# Side-chain replacements in a minibinder against adenosylcobinamide-phosphate guanylyltransferase

The target is adenosylcobinamide-phosphate guanylyltransferase from Paenibacillus.

Target sequence: MIIGITGGHGSGKTSFALSYAAGFGREGLYLSTLHTSLPDGMPDSSRCRWQHLPAGEELPGLLHRINEESNLFRAERRVVVVDSVTSYLAGVHAQLWKKRPEGDNEEYDAIYIEEIAAARKRLQDALLAFQGRLFLITNDPPAYTPFTDPKERRYIIEHAALNRELARRSHQWFRLEAGMPEEVSARRFRG

Starting binder: SKEAIKRFGFRVFNATSEARFDIAAERARREGLSGPAAYHRQMEVFLELRDSYDDEIVSRMLRKLGLSPDDDTPEMRFVREYLRRV

In silico complex, binder last:
Amino acid sequence: MIIGITGGHGSGKTSFALSYAAGFGREGLYLSTLHTSLPDGMPDSSRCRWQHLPAGEELPGLLHRINEESNLFRAERRVVVVDSVTSYLAGVHAQLWKKRPEGDNEEYDAIYIEEIAAARKRLQDALLAFQGRLFLITNDPPAYTPFTDPKERRYIIEHAALNRELARRSHQWFRLEAGMPEEVSARRFRG
Amino acid sequence: SKEAIKRFGFRVFNATSEARFDIAAERARREGLSGPAAYHRQMEVFLELRDSYDDEIVSRMLRKLGLSPDDDTPEMRFVREYLRRV
Repeated sequence: MIIGITGGHGSGKTSFALSYAAGFGREGLYLSTLHTSLPDGMPDSSRCRWQHLPAGEELPGLLHRINEESNLFRAERRVVVVDSVTSYLAGVHAQLWKKRPEGDNEEYDAIYIEEIAAARKRLQDALLAFQGRLFLITNDPPAYTPFTDPKERRYIIEHAALNRELARRSHQWFRLEAGMPEEVSARRFRG
Repeated sequence: SKEAIKRFGFRVFNATSEARFDIAAERARREGLSGPAAYHRQMEVFLELRDSYDDEIVSRMLRKLGLSPDDDTPEMRFVREYLRRV
């Protein structure tokens, strides 16, 4: 079961995701990808106890390991929060961006396009194969123009494609505006 | 195979969890709730249902799997055994 949470930076996605997910399990796994800071630590309660697992670039591998080591009883008690889909892809993009040669380079652009698509596929496959209650924090990708660097444009396209597939497969999808959650999945066209 | 049985067992489990979630969401909606009040109510109802296998939950779970109670398939035999043990 996939529940997605999207919105702008600083919209309150992490706080909402942790508070909401705690209602659906007795154990919470919080998988972080980059510089995730919870000011007051994990929001443990009598209802749900949390464990923080820093995943970083190993997020797809960690999801596969959690899934392989799982059983039905553990899956029933557990929620998993991923914070975030965006920061995973942004980390891959940043690493590939730093390795770029000076000036235009068609050979490197081709390598970049292949590597960013592979990174999206690795995360997508791990998320869709995961057995349990999965809460995915992501951002809306930024707009791009014809003047946007082709590599940056490809990153934005891949991020948007991942969000679309996750939303299509989701049971519930939220958008946050200034800390106010709205379930947009209730407006899904039924064809 | 043992791996195929395990994967199908997780599909049954996920469909059951989704059935409980859908019931909880429908109750909040029928109560006229919206926004955060509805989300809080969904959590309360889900907690009430989390160990339940009543007829509504089972019927919704089977529908999500594309199964009929009268099927004589390996999948439906697995579900009957699963429900006998819970």

All structures and binding outcomes here come from prediction, not from measurement.

## Step 1: K6→R + F13→L

Basically, K6→R + F13→L pushes predicted binding upward, and this variant becomes the reference. Both positions lie in helix 1. Where lysine only grazes the target, arginine hydrogen-bonds to the backbone of target N67, E68 and S70. Leucine keeps the phenylalanine's contacts with target A75 and E76 but not L72. Either replacement could account for the gain.

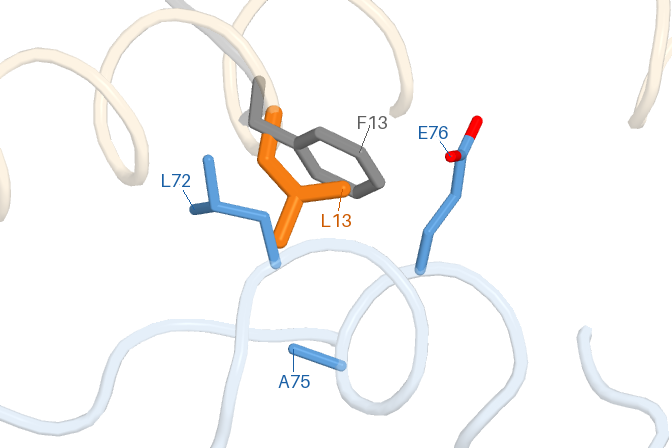
F13→L beside target L72, A75 and E76, with the old side chain gray, the new one orange and target residues blue. In every panel, a dashed line is a polar contact in that particular model; the text goes by what most predictions agree on, which may be fewer bonds.

## Step 2: R6→H

Computed affinity following R6→H turns out lower, so R6 stays. Histidine merely brushes target S70 and makes none of arginine's backbone hydrogen bonds, perhaps because its short, rigid side chain fits this spot less well.

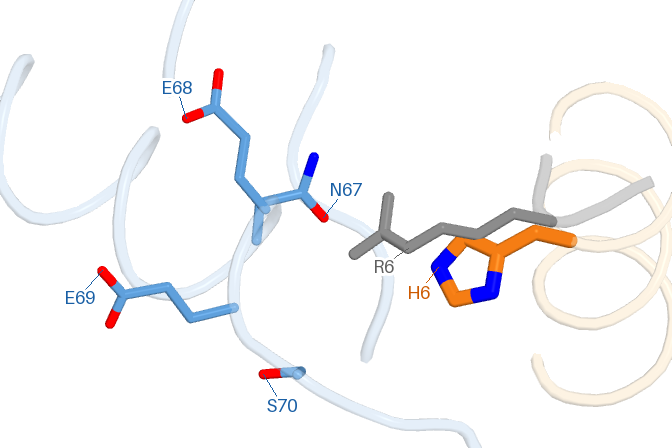
R6→H near target N67, E68, E69 and S70.

## Step 3: L47→Y

As for L47→Y, the binder is predicted to hold the target more tightly, giving a new reference. In helix 2, leucine touches target G23 and R47, while tyrosine rests against R47 alone. Binder F10 also regains contact with target N71. An aromatic ring can suit an arginine neighbour, but these contacts do not clearly explain the gain.

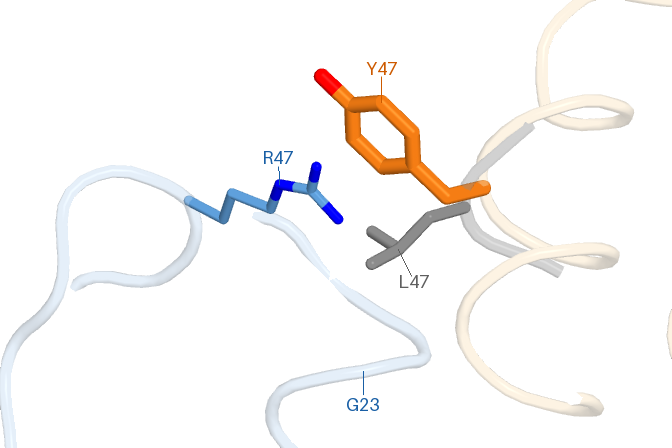
L47→Y beside target G23 and R47.

## Step 4: S17→E

S17→E pushes modelled binding sharply downward and is dropped. The helix 1 serine hydrogen-bonds to target R133, so glutamate might seem a natural partner, yet the variant cannot be placed reliably on the target. Possibly the site has no room for a longer side chain.

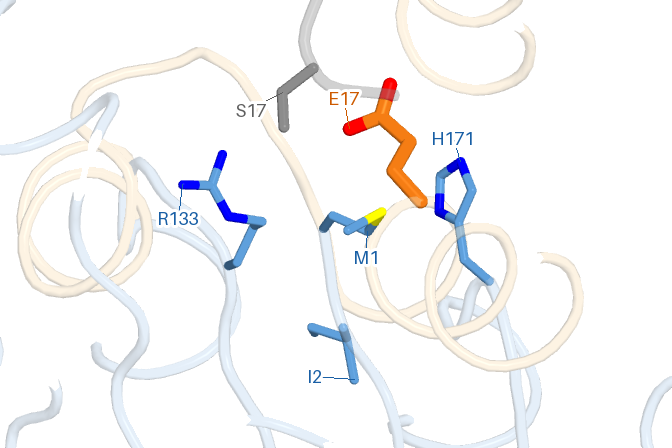
S17→E, laid onto the earlier design's pose, near target M1, I2, R133 and H171.

## Step 5: R6→E + L13→R

Predicted affinity following R6→E + L13→R turns out far lower, and the reference stands. No dependable pose emerges, so we can only reason from chemistry. Glutamate cannot donate arginine's hydrogen bonds to the target backbone, and position 13 acquires a charge where the reference's leucine lies against target L72, A75 and E76. Either could be responsible.

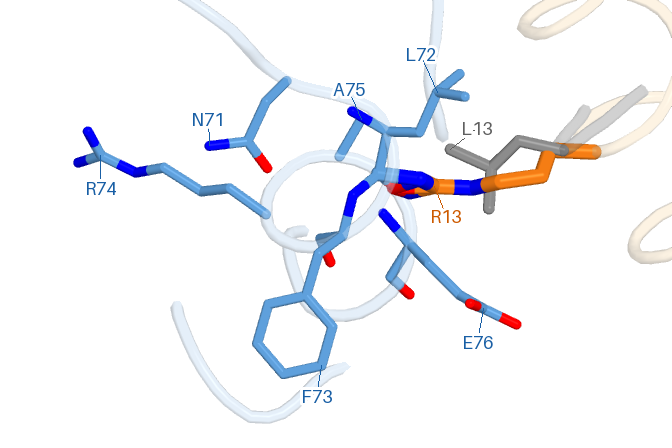
L13→R with the target stretch from N71 to E76.

## Step 6: S17→Q + K64→T

With S17→Q + K64→T, the binder is expected to bind much more loosely, and neither replacement is kept. Again its placement is uncertain. K64, in helix 3, only skims target H171, so suspicion falls on lengthening the serine that bonds to target R133, though the pair does not separate the effects.

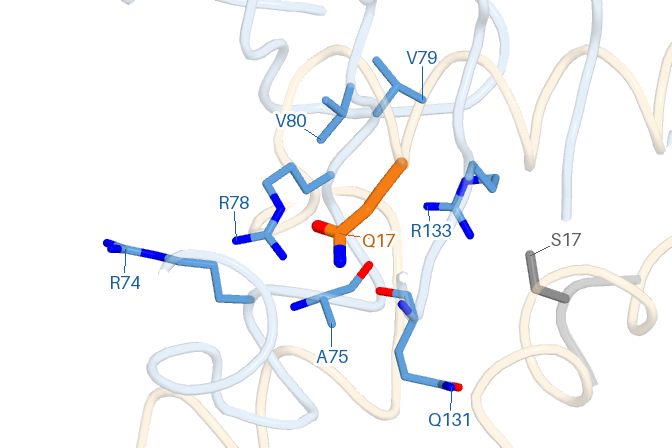
S17→Q, laid onto the earlier design's pose, with target residues including A75, Q131 and R133.

## Step 7: F21→I

Basically, F21→I pushes predicted binding strongly upward, and the variant becomes the reference. This helix 1 phenylalanine contacts target M1, I3, F24 and Q172; isoleucine keeps only F24 and Q172. Along the helix, binder R6, F10 and L13 pick up target Q131, G132 and R133 respectively, while contacts with target E68 (from R6) and S70 and N71 (from F10) disappear. The smaller hydrophobic side chain probably lets the whole helix settle better.

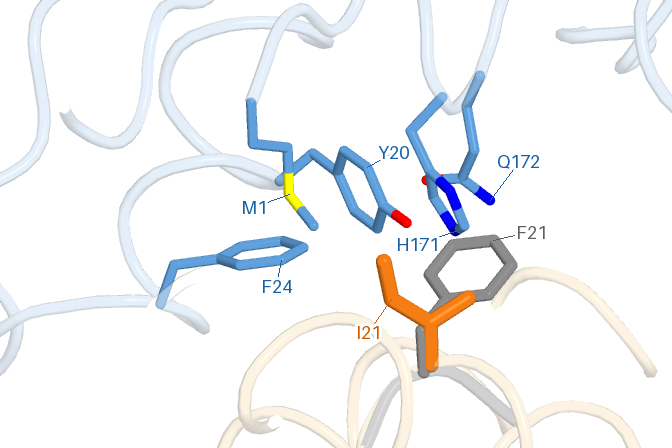
F21→I, with the old binder laid onto the new pose, among target M1, Y20, F24, H171 and Q172.

## Step 8: R85→Y

Modelled affinity following R85→Y turns out much lower, so R85 stays. The helix 4 arginine lies against target F73, whereas tyrosine finds no lasting partner. Binder R50 and D51 also lose their packing against target F24 and R26, respectively. A flexible chain may follow the F73 ring better than a stiff aromatic can.

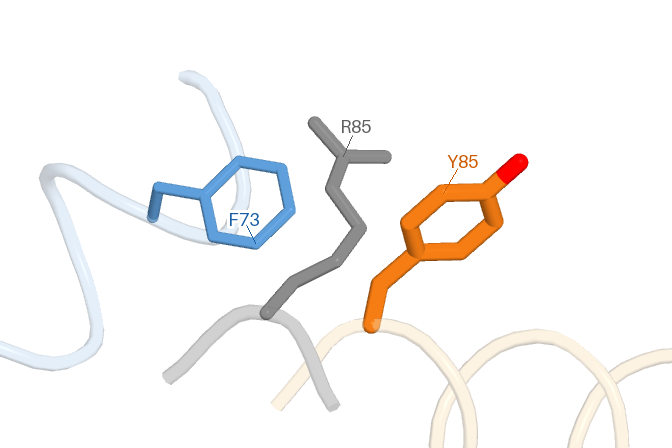
R85→Y beside target F73.

## Step 9: P36→V + R50→Y

As for P36→V + R50→Y, the prediction is far looser binding, and both helix 2 replacements are dropped. R50 lies along target G23 to R26 and hydrogen-bonds to the backbone of target A22, G25 and R47. Tyrosine still touches G25 and R26 but loses those bonds. Valine trades proline's faint contact with target M180 for packing against P181. The lost bonds are the likelier cause, though valine may contribute.

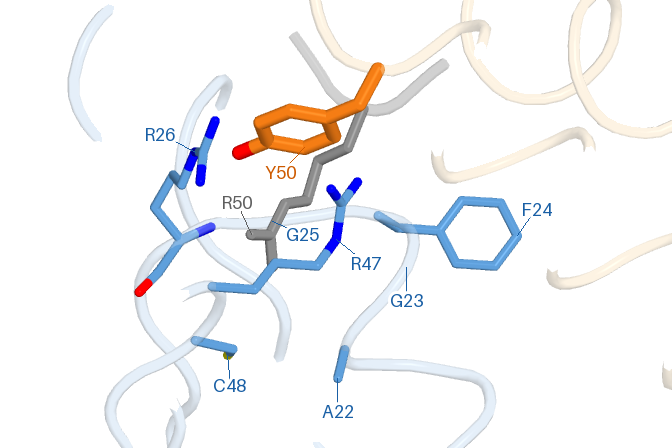
R50→Y among target A22 to R26, R47 and C48.

## Step 10: E18→D

E18→D moves predicted binding essentially nowhere, and the reference keeps E18. The shorter acid in helix 1 gives up target M1 but stays against H171, adding a hydrogen bond to it. Binder Y47 also bonds to the backbone of target S19. Gains and losses seem to cancel.

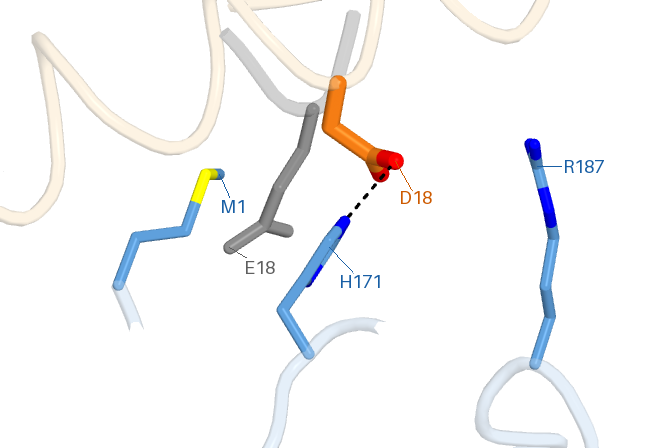
E18→D near target M1, H171 and R187.

## Step 11: Y47→G

Computed affinity following Y47→G turns out far lower, so tyrosine remains. Glycine hardly reaches target R47, and new contacts from binder I21 and Y39 do not compensate. Removing the side chain probably costs packing, and glycine may also destabilize helix 2.

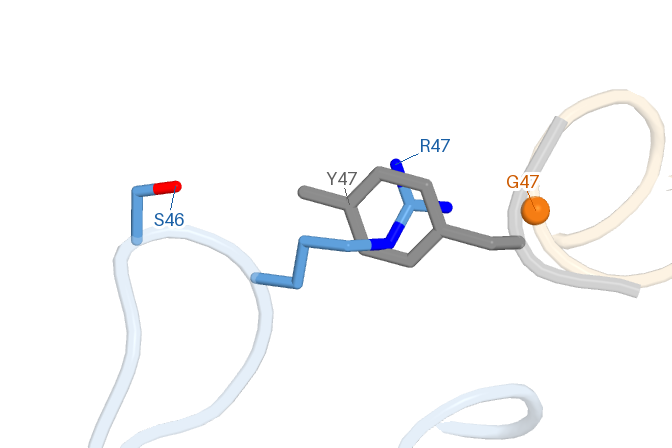
Y47→G beside target S46 and R47.

## Step 12: G9→F

With G9→F, the binder is predicted to bind much more loosely, so G9 stays. The helix 1 glycine scarcely meets target L72, while phenylalanine reaches both L72 and E76. However, binder F10 and L13 both lose L72, and L13 also loses target A75. The ring apparently displaces its neighbours from a patch they already cover.

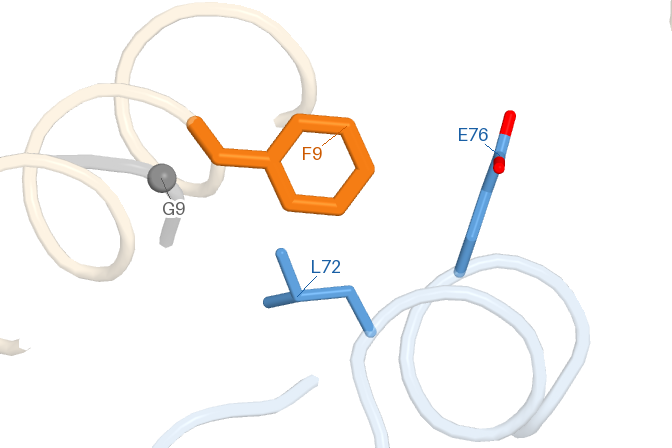
G9→F beside target L72 and E76.

## Step 13: S17→Q + Y47→Q

S17→Q + Y47→Q pushes expected binding steeply downward, leaving the reference in place. Q17 still touches target R133 but hydrogen-bonds to the backbone of target F24 instead, and binder F10 and L13 lose target G132 and R133. Q47 makes only glancing contacts where tyrosine rested on target R47. Both may hurt, and the result fits a preference for a small residue at 17.

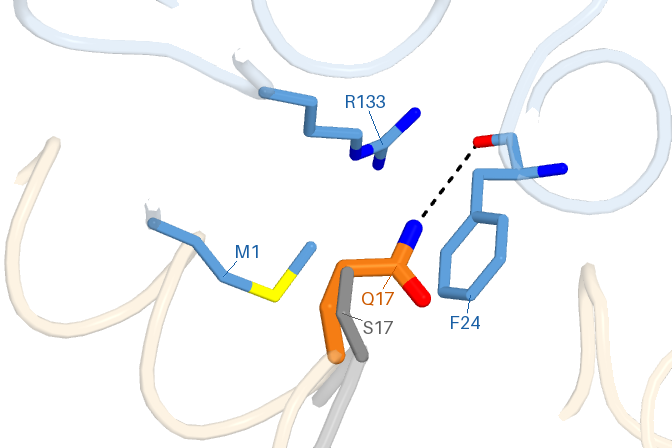
S17→Q among target M1, F24 and R133.

## Step 14: R6→N + R85→M

Predicted affinity following R6→N + R85→M turns out about unchanged, and the pair is not adopted. Asparagine loses arginine's hydrogen bonds to target N67, S70 and Q131, while methionine preserves the contact with target F73. Either those bonds matter little in this reference, or methionine offsets their loss.

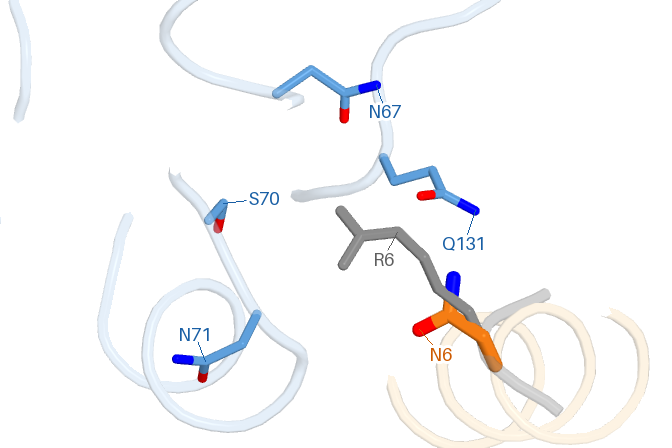
R6→N near target N67, S70, N71 and Q131.

## Step 15: F46→M

As for F46→M, the modelled binder holds on more tightly and becomes the reference. In helix 2, phenylalanine leans on target Y20, whereas methionine lies against G23 and F24. Binder Y39 gains packing with target F174, E182 and E183, suggesting that the more pliable side chain lets the helix seat better.

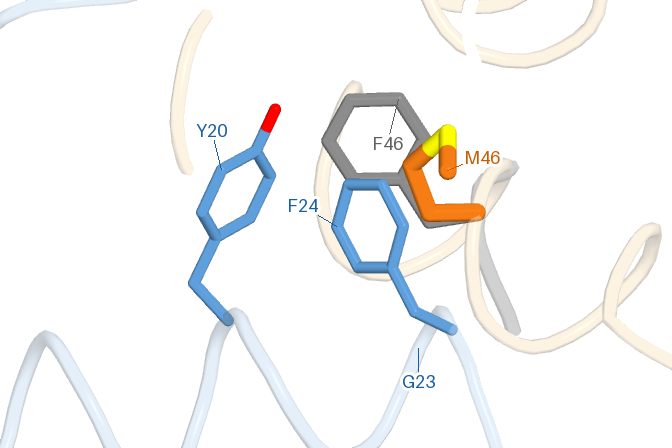
F46→M beside target Y20, G23 and F24.

## Step 16: Y47→L

Basically, Y47→L leaves predicted binding about where it is, so Y47 is retained. Leucine keeps target R47 and adds G23, while binder P36 loses target M180. Tyrosine's advantage in step 3 thus seems to depend on the surrounding residues, which now include binder I21 and M46.

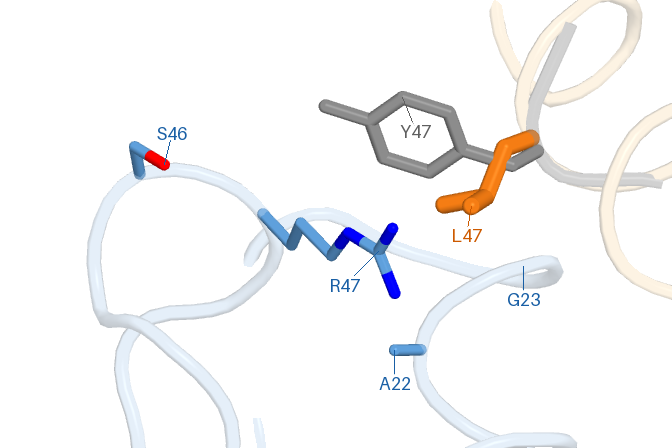
Y47→L near target A22, G23, S46 and R47.

## The design with K6→R + F13→L + F21→I + F46→M + L47→Y

The step 15 variant is the best overall. It is predicted to bind far better than the start, with a confidently modelled interface.

Final binder: SKEAIRRFGFRVLNATSEARIDIAAERARREGLSGPAAYHRQMEVMYELRDSYDDEIVSRMLRKLGLSPDDDTPEMRFVREYLRRV

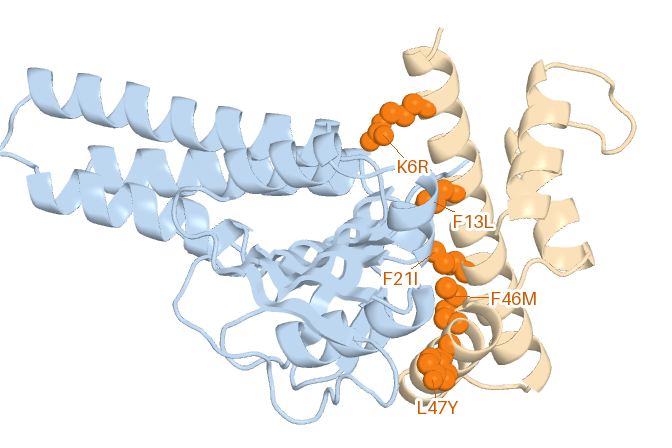
The whole final complex, with the target pale blue, the binder pale orange and side chains that differ from the start as orange spheres.

## What this target wants from a binder

In helix 1, the predictions favor hydrophobic F10 and L13 against target L72 and A75, a small hydrogen-bonding serine at 17 facing target R133, and isoleucine over phenylalanine at 21 beside target F24. Arginine does better than histidine at 6, though it may not be essential, and either acid serves at 18.

In helix 2, they favor flexible methionine at 46 against target G23 and F24, and tyrosine or leucine at 47 against target R47. The best models also have binder R50 bonding to the target backbone around G25, and Y39, never varied, covering target F174 and P181 to E183. In helix 4, a long, flexible side chain at 85 appears to suit target F73.

The predictions argue against bulk at binder position 9, longer side chains at 17, glycine at 47 and tyrosine at 85. Glutamate at 6, arginine at 13 and tyrosine at 50 are also suspect, though each appears only in a paired replacement.